# Substitutions in a minibinder against a methylated-DNA–protein-cysteine methyltransferase

The target is a methylated-DNA–protein-cysteine methyltransferase from Bacteroidota, or possibly one domain of it. Proteins of this family repair DNA by transferring an alkyl group from guanine to one of their own cysteines.

Target sequence: MKGSKPHKTSLKKVLPSGQPENDFFNQVWDIVRQVPKGRVTSYGAIAAALGVKSGARMVGWAMNSSHGQTPTVPAHRVVNRLGQLSGKNHFPSPTRMQELLEKEKIRVINDQIIDFEKHFWDPLKEL

Starting binder, 86 residues: GKSMKELSKEELLKHMRELAKKLEENLEEDFTDKDGELIAVALQAIYGPENMKLFLEFVEAFDEPEIDNKIIVSIAKRAIEAVEKA

Co-folded model of the target and the binder:
Amino acid sequence: MKGSKPHKTSLKKVLPSGQPENDFFNQVWDIVRQVPKGRVTSYGAIAAALGVKSGARMVGWAMNSSHGQTPTVPAHRVVNRLGQLSGKNHFPSPTRMQELLEKEKIRVINDQIIDFEKHFWDPLKEL
Amino acid sequence: GKSMKELSKEELLKHMRELAKKLEENLEEDFTDKDGELIAVALQAIYGPENMKLFLEFVEAFDEPEIDNKIIVSIAKRAIEAVEKA
């Protein structure tokens, strides 16, 4: 998708009017689908990649709506800027987000990803 | 927990009207994160050029140091109108 990658554009360029695949929620979900197994990103990093200054909260809202989407959105790979599982209560059980991360060999203690920097995936650098 | 994205058109409109009324009746009422999520979901549900403009206005309102509930009420009412027409 040419011109929609945030490292080149402002919010206005990333969100062109009149195109279904360019709405903000779908753009968030498309980035998240690209996060590799065993890696995580943050709400703020996604917002920055989409050119939405101070947009971490809005990314969080998009992630709240990501469950049940097709193709599957790996919502467990999105955490806050400190590597904390702030979105866990939107999963079917209180432990499900942690379980999914641990299946990918990402350790979690007290809702905190251990060695967060080693797992971090920045869409601006790696897309 | 149930995603707001799973709300029907009628449920979305009901919640949006309740929000607009709550904020309009007391402009100093706390604007919660859940209130913001409701507006964001409504704006995504009514896809189109005019609705993208409303979304950008909403983003800019949250970029301010303090959220102005008068602006939020205006955005919410315009979103309600757009959902009703869709």
């Amino acid at each position: 998708m040419k011109g929609s990658k945030p490292h080149k554009t402002s919010l206005k360029k990333v969100l062109p009017s009149g195109q279904p695949e360019n709405d903000f929620f779908n753009q968030v979900w498309d980035i998240v689908r690209q996060v590799p197994k065993g890696r995580v990103t943050s709400y703020g990093a996604i917002a920055a990649a989409l050119g939405v200054k101070s947009g971490a909260r809005m990314v969080g809202w998009a992630m709240n709506s990501s469950h049940g989407q097709t193709p599957t959105v790996p919502a467990h790979r999105v955490v806050n800027r400190l590597g904390q599982l702030s979105g866990k209560n939107h999963f079917p059980s209180p432990t499900r987000m942690q379980e999914l991360l641990e299946k990918e060999k990402i350790r979690v203690i007290n809702d905190q990803i251990i060695d967060f920097e080693k797992h971090f995936w920045d869409p601006l650098k790696e897309l | 927990g149930k995603s707001m994205k799973e709300l029907s058109k009628e449920e979305l409109l009901k919640h949006m009207r309740e929000l607009a009324k709550k904020l309009e009746e007391n402009l100093e009422e706390d604007f919660t994160d859940k209130d913001g999520e409701l507006i964001a979901v409504a704006l995504q549900a009514i896809y189109g050029p005019e609705n993208m403009k409303l979304f950008l206005e909403f983003v800019e309102a949250f970029d301010e140091p303090e959220i102005d509930n008068k602006i939020i009420v205006s955005i919410a009412k315009r979103a309600i109108e757009a959902v009703e027409k869709a």

The target site includes the helical residues Phe24, Phe25, Gln27, Arg57, Met58, Trp61, Asn64 and Ser65, along with loop residues such as Asp23, Val52 and Ser54. The binder meets this mixed hydrophobic and polar surface mainly through its second and third helices.

All structures and binding effects described here are computed, not measured. Each step makes one substitution in the parent, the best binder up to that point.

## 1. Lysine 5 to glutamate

Changing lysine 5 to glutamate leaves the score about level, and the parent is retained. Either side chain at this binder loop position rests against target Ser65. Glutamate adds a hydrogen bond to target Gln69, with no evident benefit.

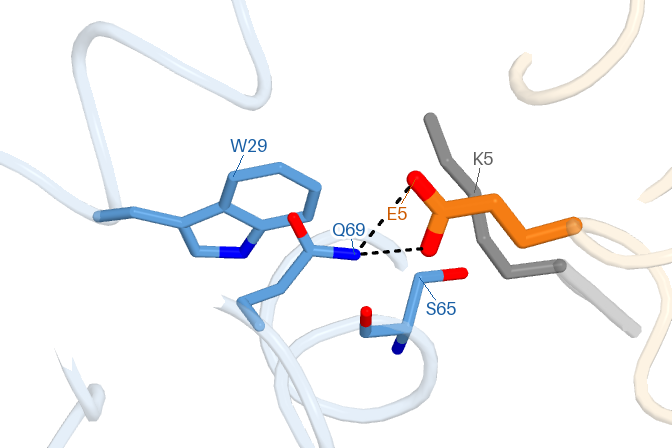
Lysine 5 to glutamate, with the old side chain in gray, the new one in orange, and target Trp29, Ser65 and Gln69 in blue. These views use one predicted model apiece and draw its polar contacts as dashes; some don't hold up in repeat predictions, and the text doesn't count them.

## 2. Aspartate 33 to isoleucine

The aspartate 33 to isoleucine variant scores below the parent and is dropped. From the binder's second helix, Asp33 forms a salt bridge with target Arg57 and a hydrogen bond with target Trp61. Isoleucine can supply neither, which may explain why the variant cannot be placed reliably on the target.

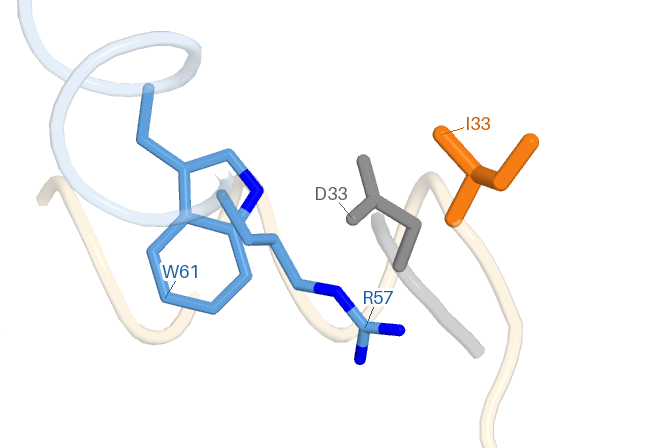
Aspartate 33 to isoleucine, overlaid on the parent's pose, with target Arg57 and Trp61.

## 3. Glutamate 37 to lysine

The predicted effect of glutamate 37 to lysine is strongly negative. Binder Glu37 lies against target Trp61 and hydrogen-bonds to target Asn64, whereas the lysine variant has no well-defined binding mode. Lysine reverses the charge and cannot accept a hydrogen bond, and either difference could matter. Glutamate stays.

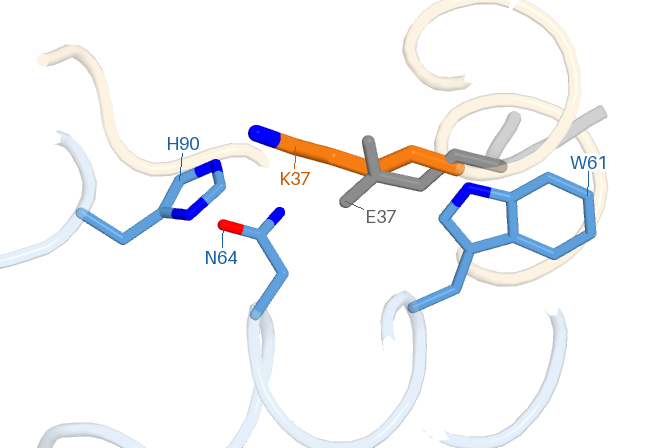
Glutamate 37 to lysine, with target Trp61, Asn64 and His90.

## 4. Lysine 5 to serine

Lysine 5 to serine is superior by the score, and this variant becomes the parent. Lysine rests against target Ser65, while the short serine only grazes it. The contacts do not explain the gain.

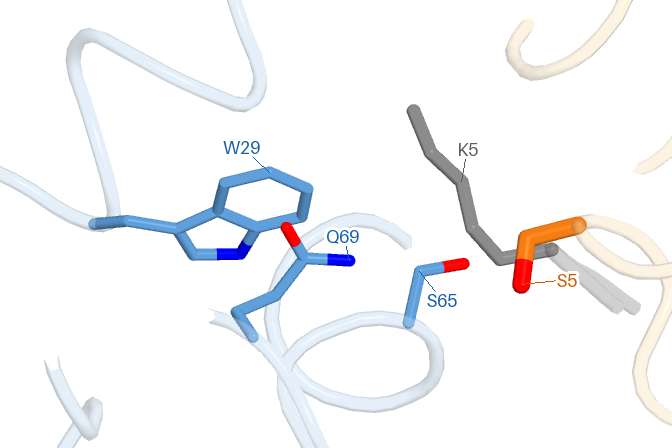
Lysine 5 to serine, with target Trp29, Ser65 and Gln69.

## 5. Glutamine 44 to tryptophan

Glutamine 44 to tryptophan is inferior by the score and is not kept. In the binder's second helix, Gln44 hydrogen-bonds to target Asp23 and contacts both it and Phe25. Tryptophan preserves these interactions and reaches target Trp29, but the binder shifts. Binder Asp33 loses its salt bridge to target Arg57, and binder Phe62 loses contact with target Met58. Accommodating the large ring appears to cost more elsewhere than it gains locally.

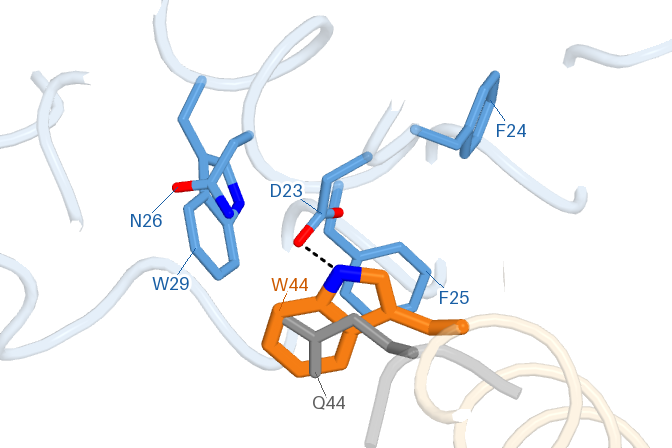
Glutamine 44 to tryptophan, with target Asp23, Phe24, Phe25, Asn26 and Trp29.

## 6. Alanine 40 to valine

Changing alanine 40 to valine has a negative predicted effect, so alanine remains. Both residues contact target Phe25 and Trp61 from the second helix. The unchanged partners offer no clear explanation, although a branched side chain may fit less easily against these rings, and valine favors helices less than alanine does.

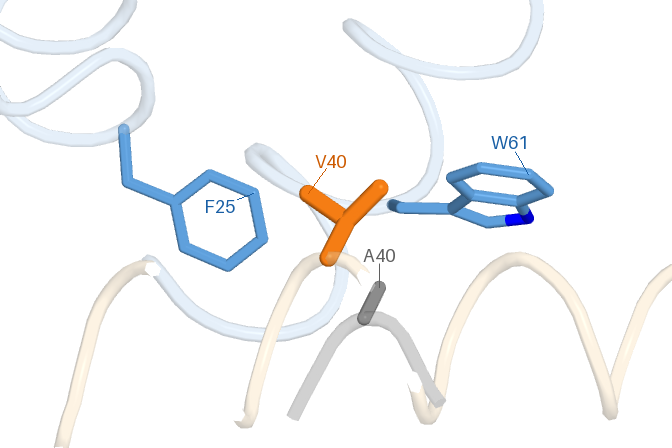
Alanine 40 to valine, with target Phe25 and Trp61.

## 7. Phenylalanine 62 to histidine

Phenylalanine 62 to histidine scores far below the parent and is discarded. On the binder's third helix, Phe62 lies against target Arg57, Met58 and Trp61. With histidine, the complex is too uncertain to assign contacts. Its more polar ring is plausibly a poor match for the methionine, the tryptophan and the hydrocarbon stem of the arginine.

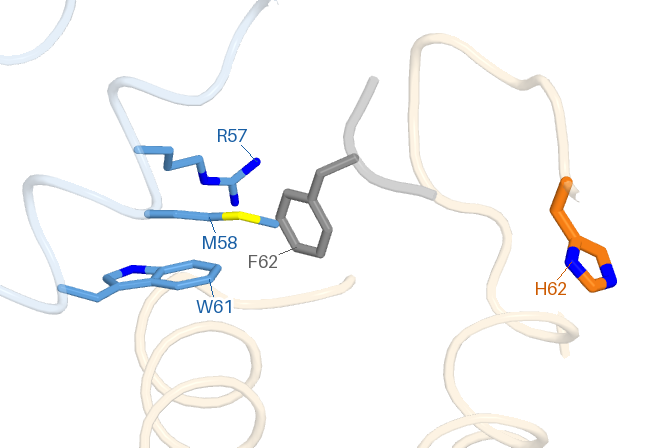
Phenylalanine 62 to histidine, overlaid on the parent's pose, with target Arg57, Met58 and Trp61.

## 8. Glycine 36 to methionine

By the score, glycine 36 to methionine is greatly inferior, and the parent stands. Binder Gly36, in the second helix, makes only glancing contact with target Trp61. The methionine variant yields no dependable pose, suggesting that there is little room for a side chain beside the indole ring.

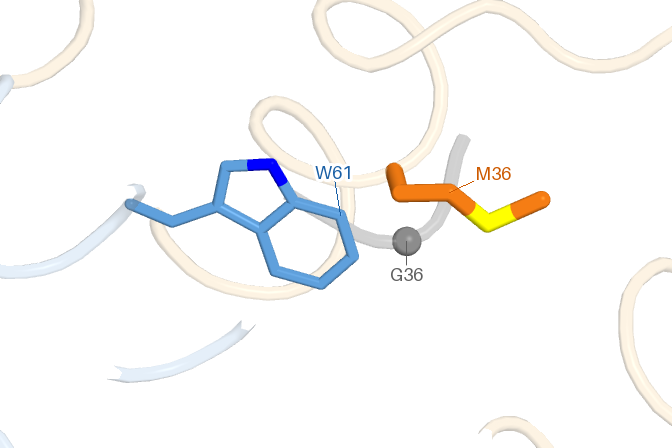
Glycine 36 to methionine, with target Trp61.

## 9. Phenylalanine 55 to isoleucine

For phenylalanine 55 to isoleucine, the predicted effect is large and negative. In the parent, Phe55 of the third helix meets target Phe24, but the variant's placement is uncertain. Isoleucine is also hydrophobic, yet its shorter, branched shape may not cover the same surface. Phenylalanine is retained.

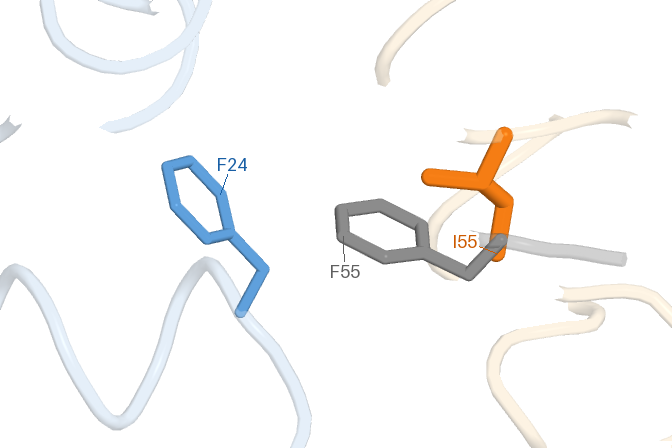
Phenylalanine 55 to isoleucine, with target Phe24.

## 10. Glycine 36 to isoleucine

The glycine 36 to isoleucine variant scores far below the parent and is set aside. Glycine just brushes target Trp61, and with isoleucine no convincing complex emerges. As with methionine, crowding of the target's ring is a likely cause.

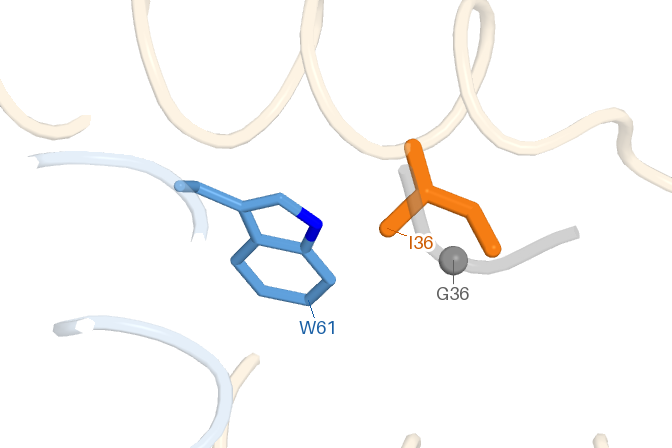
Glycine 36 to isoleucine, with target Trp61.

## 11. Glycine 36 to glutamate

Glycine 36 to glutamate is inferior by the score, so glycine stays. Where glycine hardly reaches target Trp61, glutamate lies against it and forms a hydrogen bond, but the binder adopts a different pose. This also fits a lack of room in the parent's arrangement, with the hydrogen bond perhaps softening the penalty.

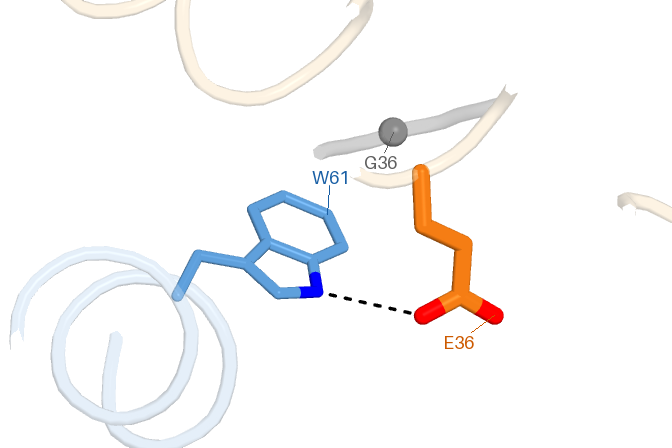
Glycine 36 to glutamate, with target Trp61.

## 12. Aspartate 33 to lysine

Changing aspartate 33 to lysine has a strongly negative predicted effect, and the parent is kept. Aspartate pairs with target Arg57 and hydrogen-bonds to target Trp61, while the lysine variant cannot be positioned with confidence. A positive charge beside the arginine probably turns attraction into repulsion, consistent with a heavier loss than for neutral isoleucine.

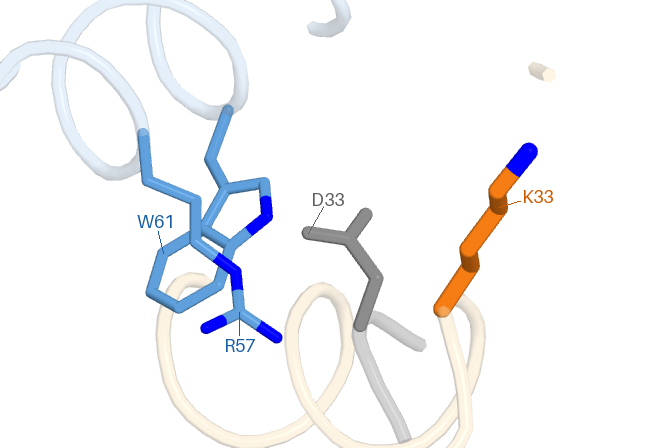
Aspartate 33 to lysine, overlaid on the parent's pose, with target Arg57 and Trp61.

## 13. Tyrosine 47 to glutamine

Tyrosine 47 to glutamine scores about the same as the parent and is not adopted. In the parent, this loop tyrosine only skims target Asp23. Glutamine makes no persistent target contact, and the pose shifts. The ring seems to contribute little in this background.

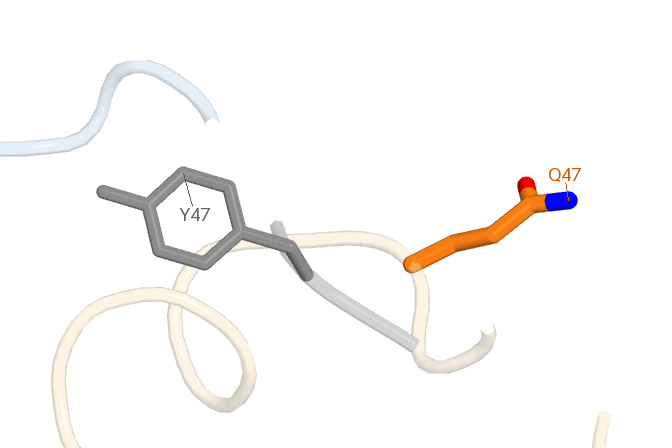
Tyrosine 47 to glutamine, with the parent overlaid on the new pose.

## 14. Phenylalanine 55 to leucine

Phenylalanine 55 to leucine is far inferior by the score, leaving the parent in place. The binder's phenylalanine contacts target Phe24, whereas leucine gives no reliable arrangement. Because leucine suits helices well, its shorter reach or branched shape is a more likely cause than disruption of the helix.

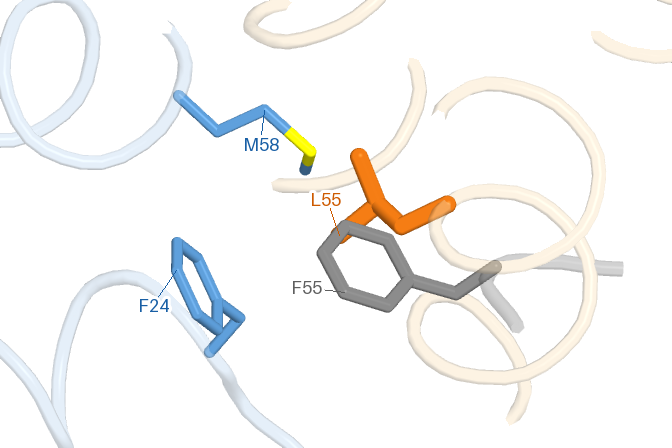
Phenylalanine 55 to leucine, with target Phe24 and Met58.

## 15. Phenylalanine 62 to valine

Phenylalanine 62 to valine scores far above the parent and is carried forward with binder Ser5. Valine keeps the contacts with target Arg57 and Trp61, gives up that with Met58, and adds a backbone hydrogen bond to Arg57.

The pose shifts, and the binder's second helix gains interactions: Asp33 makes a backbone hydrogen bond to target Trp61, Ala40 meets target Met58, and Gln44 hydrogen-bonds to the backbone of target Phe25. A smaller side chain that remains nonpolar, unlike histidine, may let both helices settle more favorably on the site.

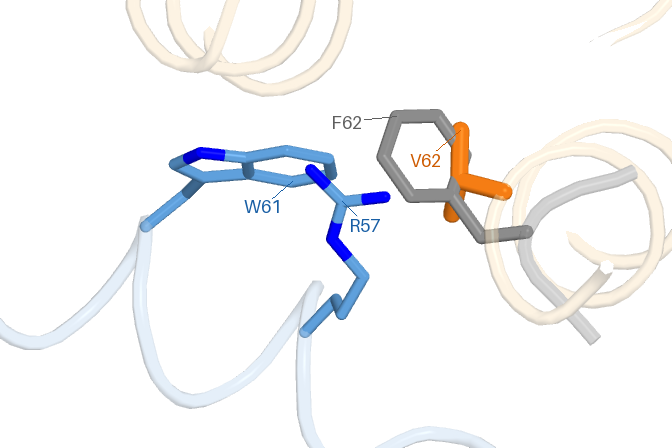
Phenylalanine 62 to valine, with the parent overlaid on the new pose beside target Arg57 and Trp61.

## 16. Lysine 53 to proline

The predicted effect of lysine 53 to proline is roughly neutral, and lysine is kept. Neither residue at this position in the binder's third helix has a lasting contact with the target. Elsewhere, binder Gln44 gains a hydrogen bond to the backbone of target Phe24, and binder Phe55 reaches target Val52, without a clear advantage.

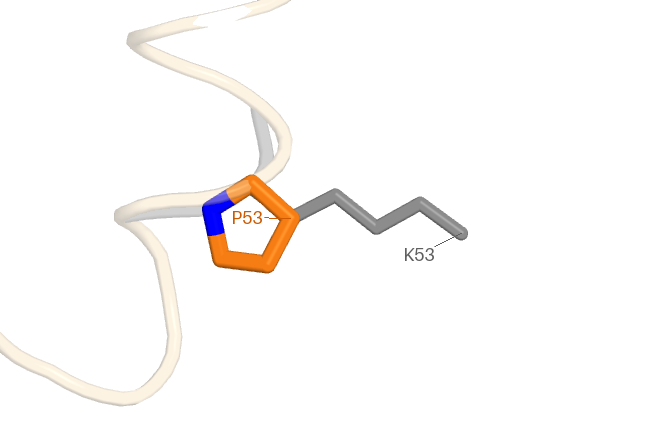
Lysine 53 to proline, with no target residue near enough to be drawn.

## 17. Glutamine 44 to asparagine

Glutamine 44 to asparagine has a positive predicted effect and joins Ser5 and Val62 in the parent. Like glutamine, asparagine contacts target Asp23 and Phe25, hydrogen-bonding to the former and to the backbone of the latter. With a shift in pose, it also bonds to the backbone of target Phe24.

A similar bond brings no clear gain in step 16, so it is unlikely to be the whole explanation. The shorter amide may fit this part of the site better, in keeping with the penalty for bulky tryptophan.

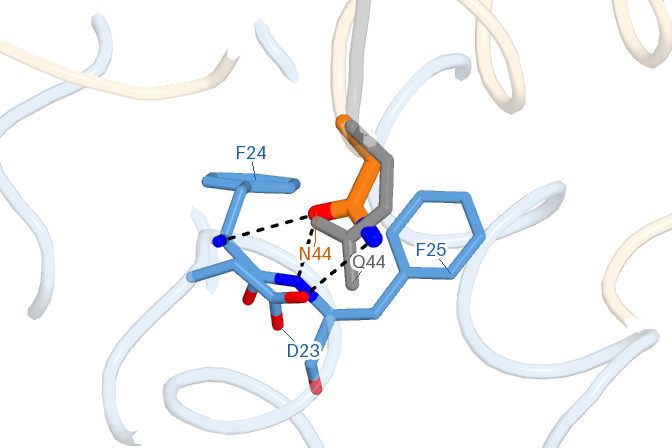
Glutamine 44 to asparagine, with the parent overlaid on the new pose beside target Asp23, Phe24 and Phe25.

## 18. Leucine 7 to phenylalanine

By the score, leucine 7 to phenylalanine is comparable to the parent, which is retained. Although the pose shifts, neither side chain in this binder loop engages the target consistently, so the larger ring appears to have little to act on.

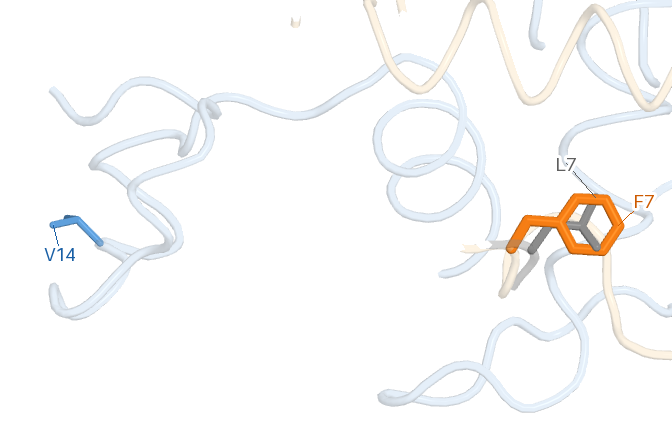
Leucine 7 to phenylalanine, with target Val14.

## 19. Phenylalanine 55 to methionine

The phenylalanine 55 to methionine variant scores about level with the parent and does not replace it. Both residues contact target Phe24 and Met58, and in the variant binder Tyr47 gains a hydrogen bond to target Gln27. Long, unbranched methionine may reproduce the ring's reach where isoleucine and leucine cannot, although those substitutions come from an earlier parent.

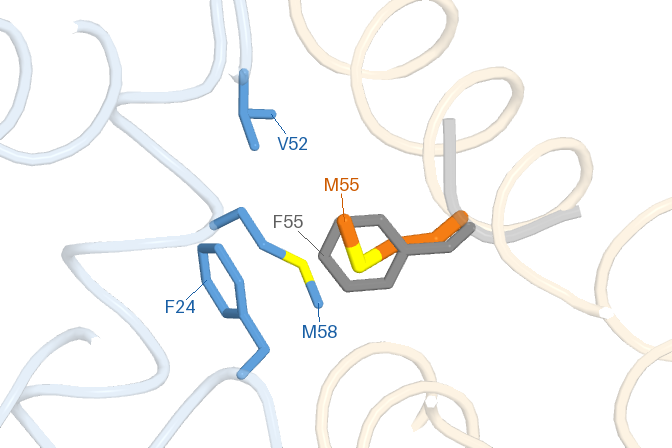
Phenylalanine 55 to methionine, with target Phe24, Val52 and Met58.

## Final design

The best design is the variant from step 17, which combines lysine 5 to serine, phenylalanine 62 to valine and glutamine 44 to asparagine. It scores far above the starting binder, and its interface is predicted with confidence.

Final sequence: GKSMSELSKEELLKHMRELAKKLEENLEEDFTDKDGELIAVALNAIYGPENMKLFLEFVEAVDEPEIDNKIIVSIAKRAIEAVEKA

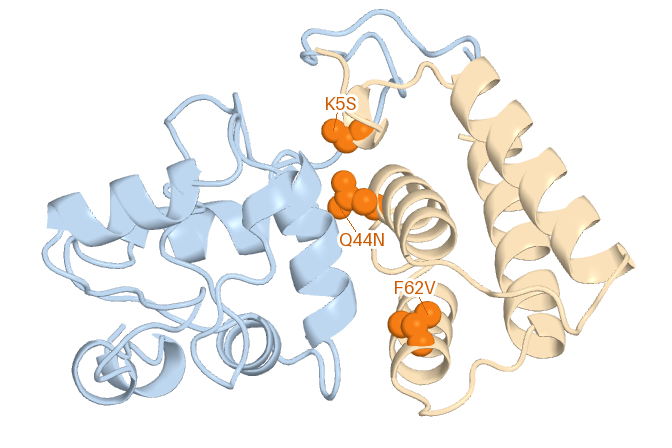
The final complex, with the target in pale blue, the binder in pale orange and the side chains that differ from the start as orange spheres.

## What the predictions favor at this site

Around target Trp61, the predictions favor a helix with acidic and very small residues. Binder Asp33 pairs with target Arg57 and hydrogen-bonds to the tryptophan, while binder Glu37 bonds to target Asn64. Binder Gly36 and Ala40 appear to leave room for the ring. Further along, a short amide at binder position 44 suits target Asp23 and the backbone of Phe24 and Phe25.

On the third helix, they favor nonpolar side chains of the appropriate size: phenylalanine or methionine at binder position 55, against target Phe24 and Met58, and compact valine at position 62, against target Arg57 and Trp61. Binder Val41, Phe58 and Val59 extend the modelled hydrophobic contact, and binder Asp63 hydrogen-bonds to target Ser54, but these positions are untested. Away from the core of the interface, serine is preferred at binder position 5 for unclear reasons.

In the binder, the predictions argue against removing or reversing the charge at 33, lysine at 37, added bulk at 36, 40 or 44, branched aliphatic residues at 55, and histidine at 62. Extra local contacts alone do not ensure better predicted binding, so each substitution is best judged by how the whole binder sits on the target.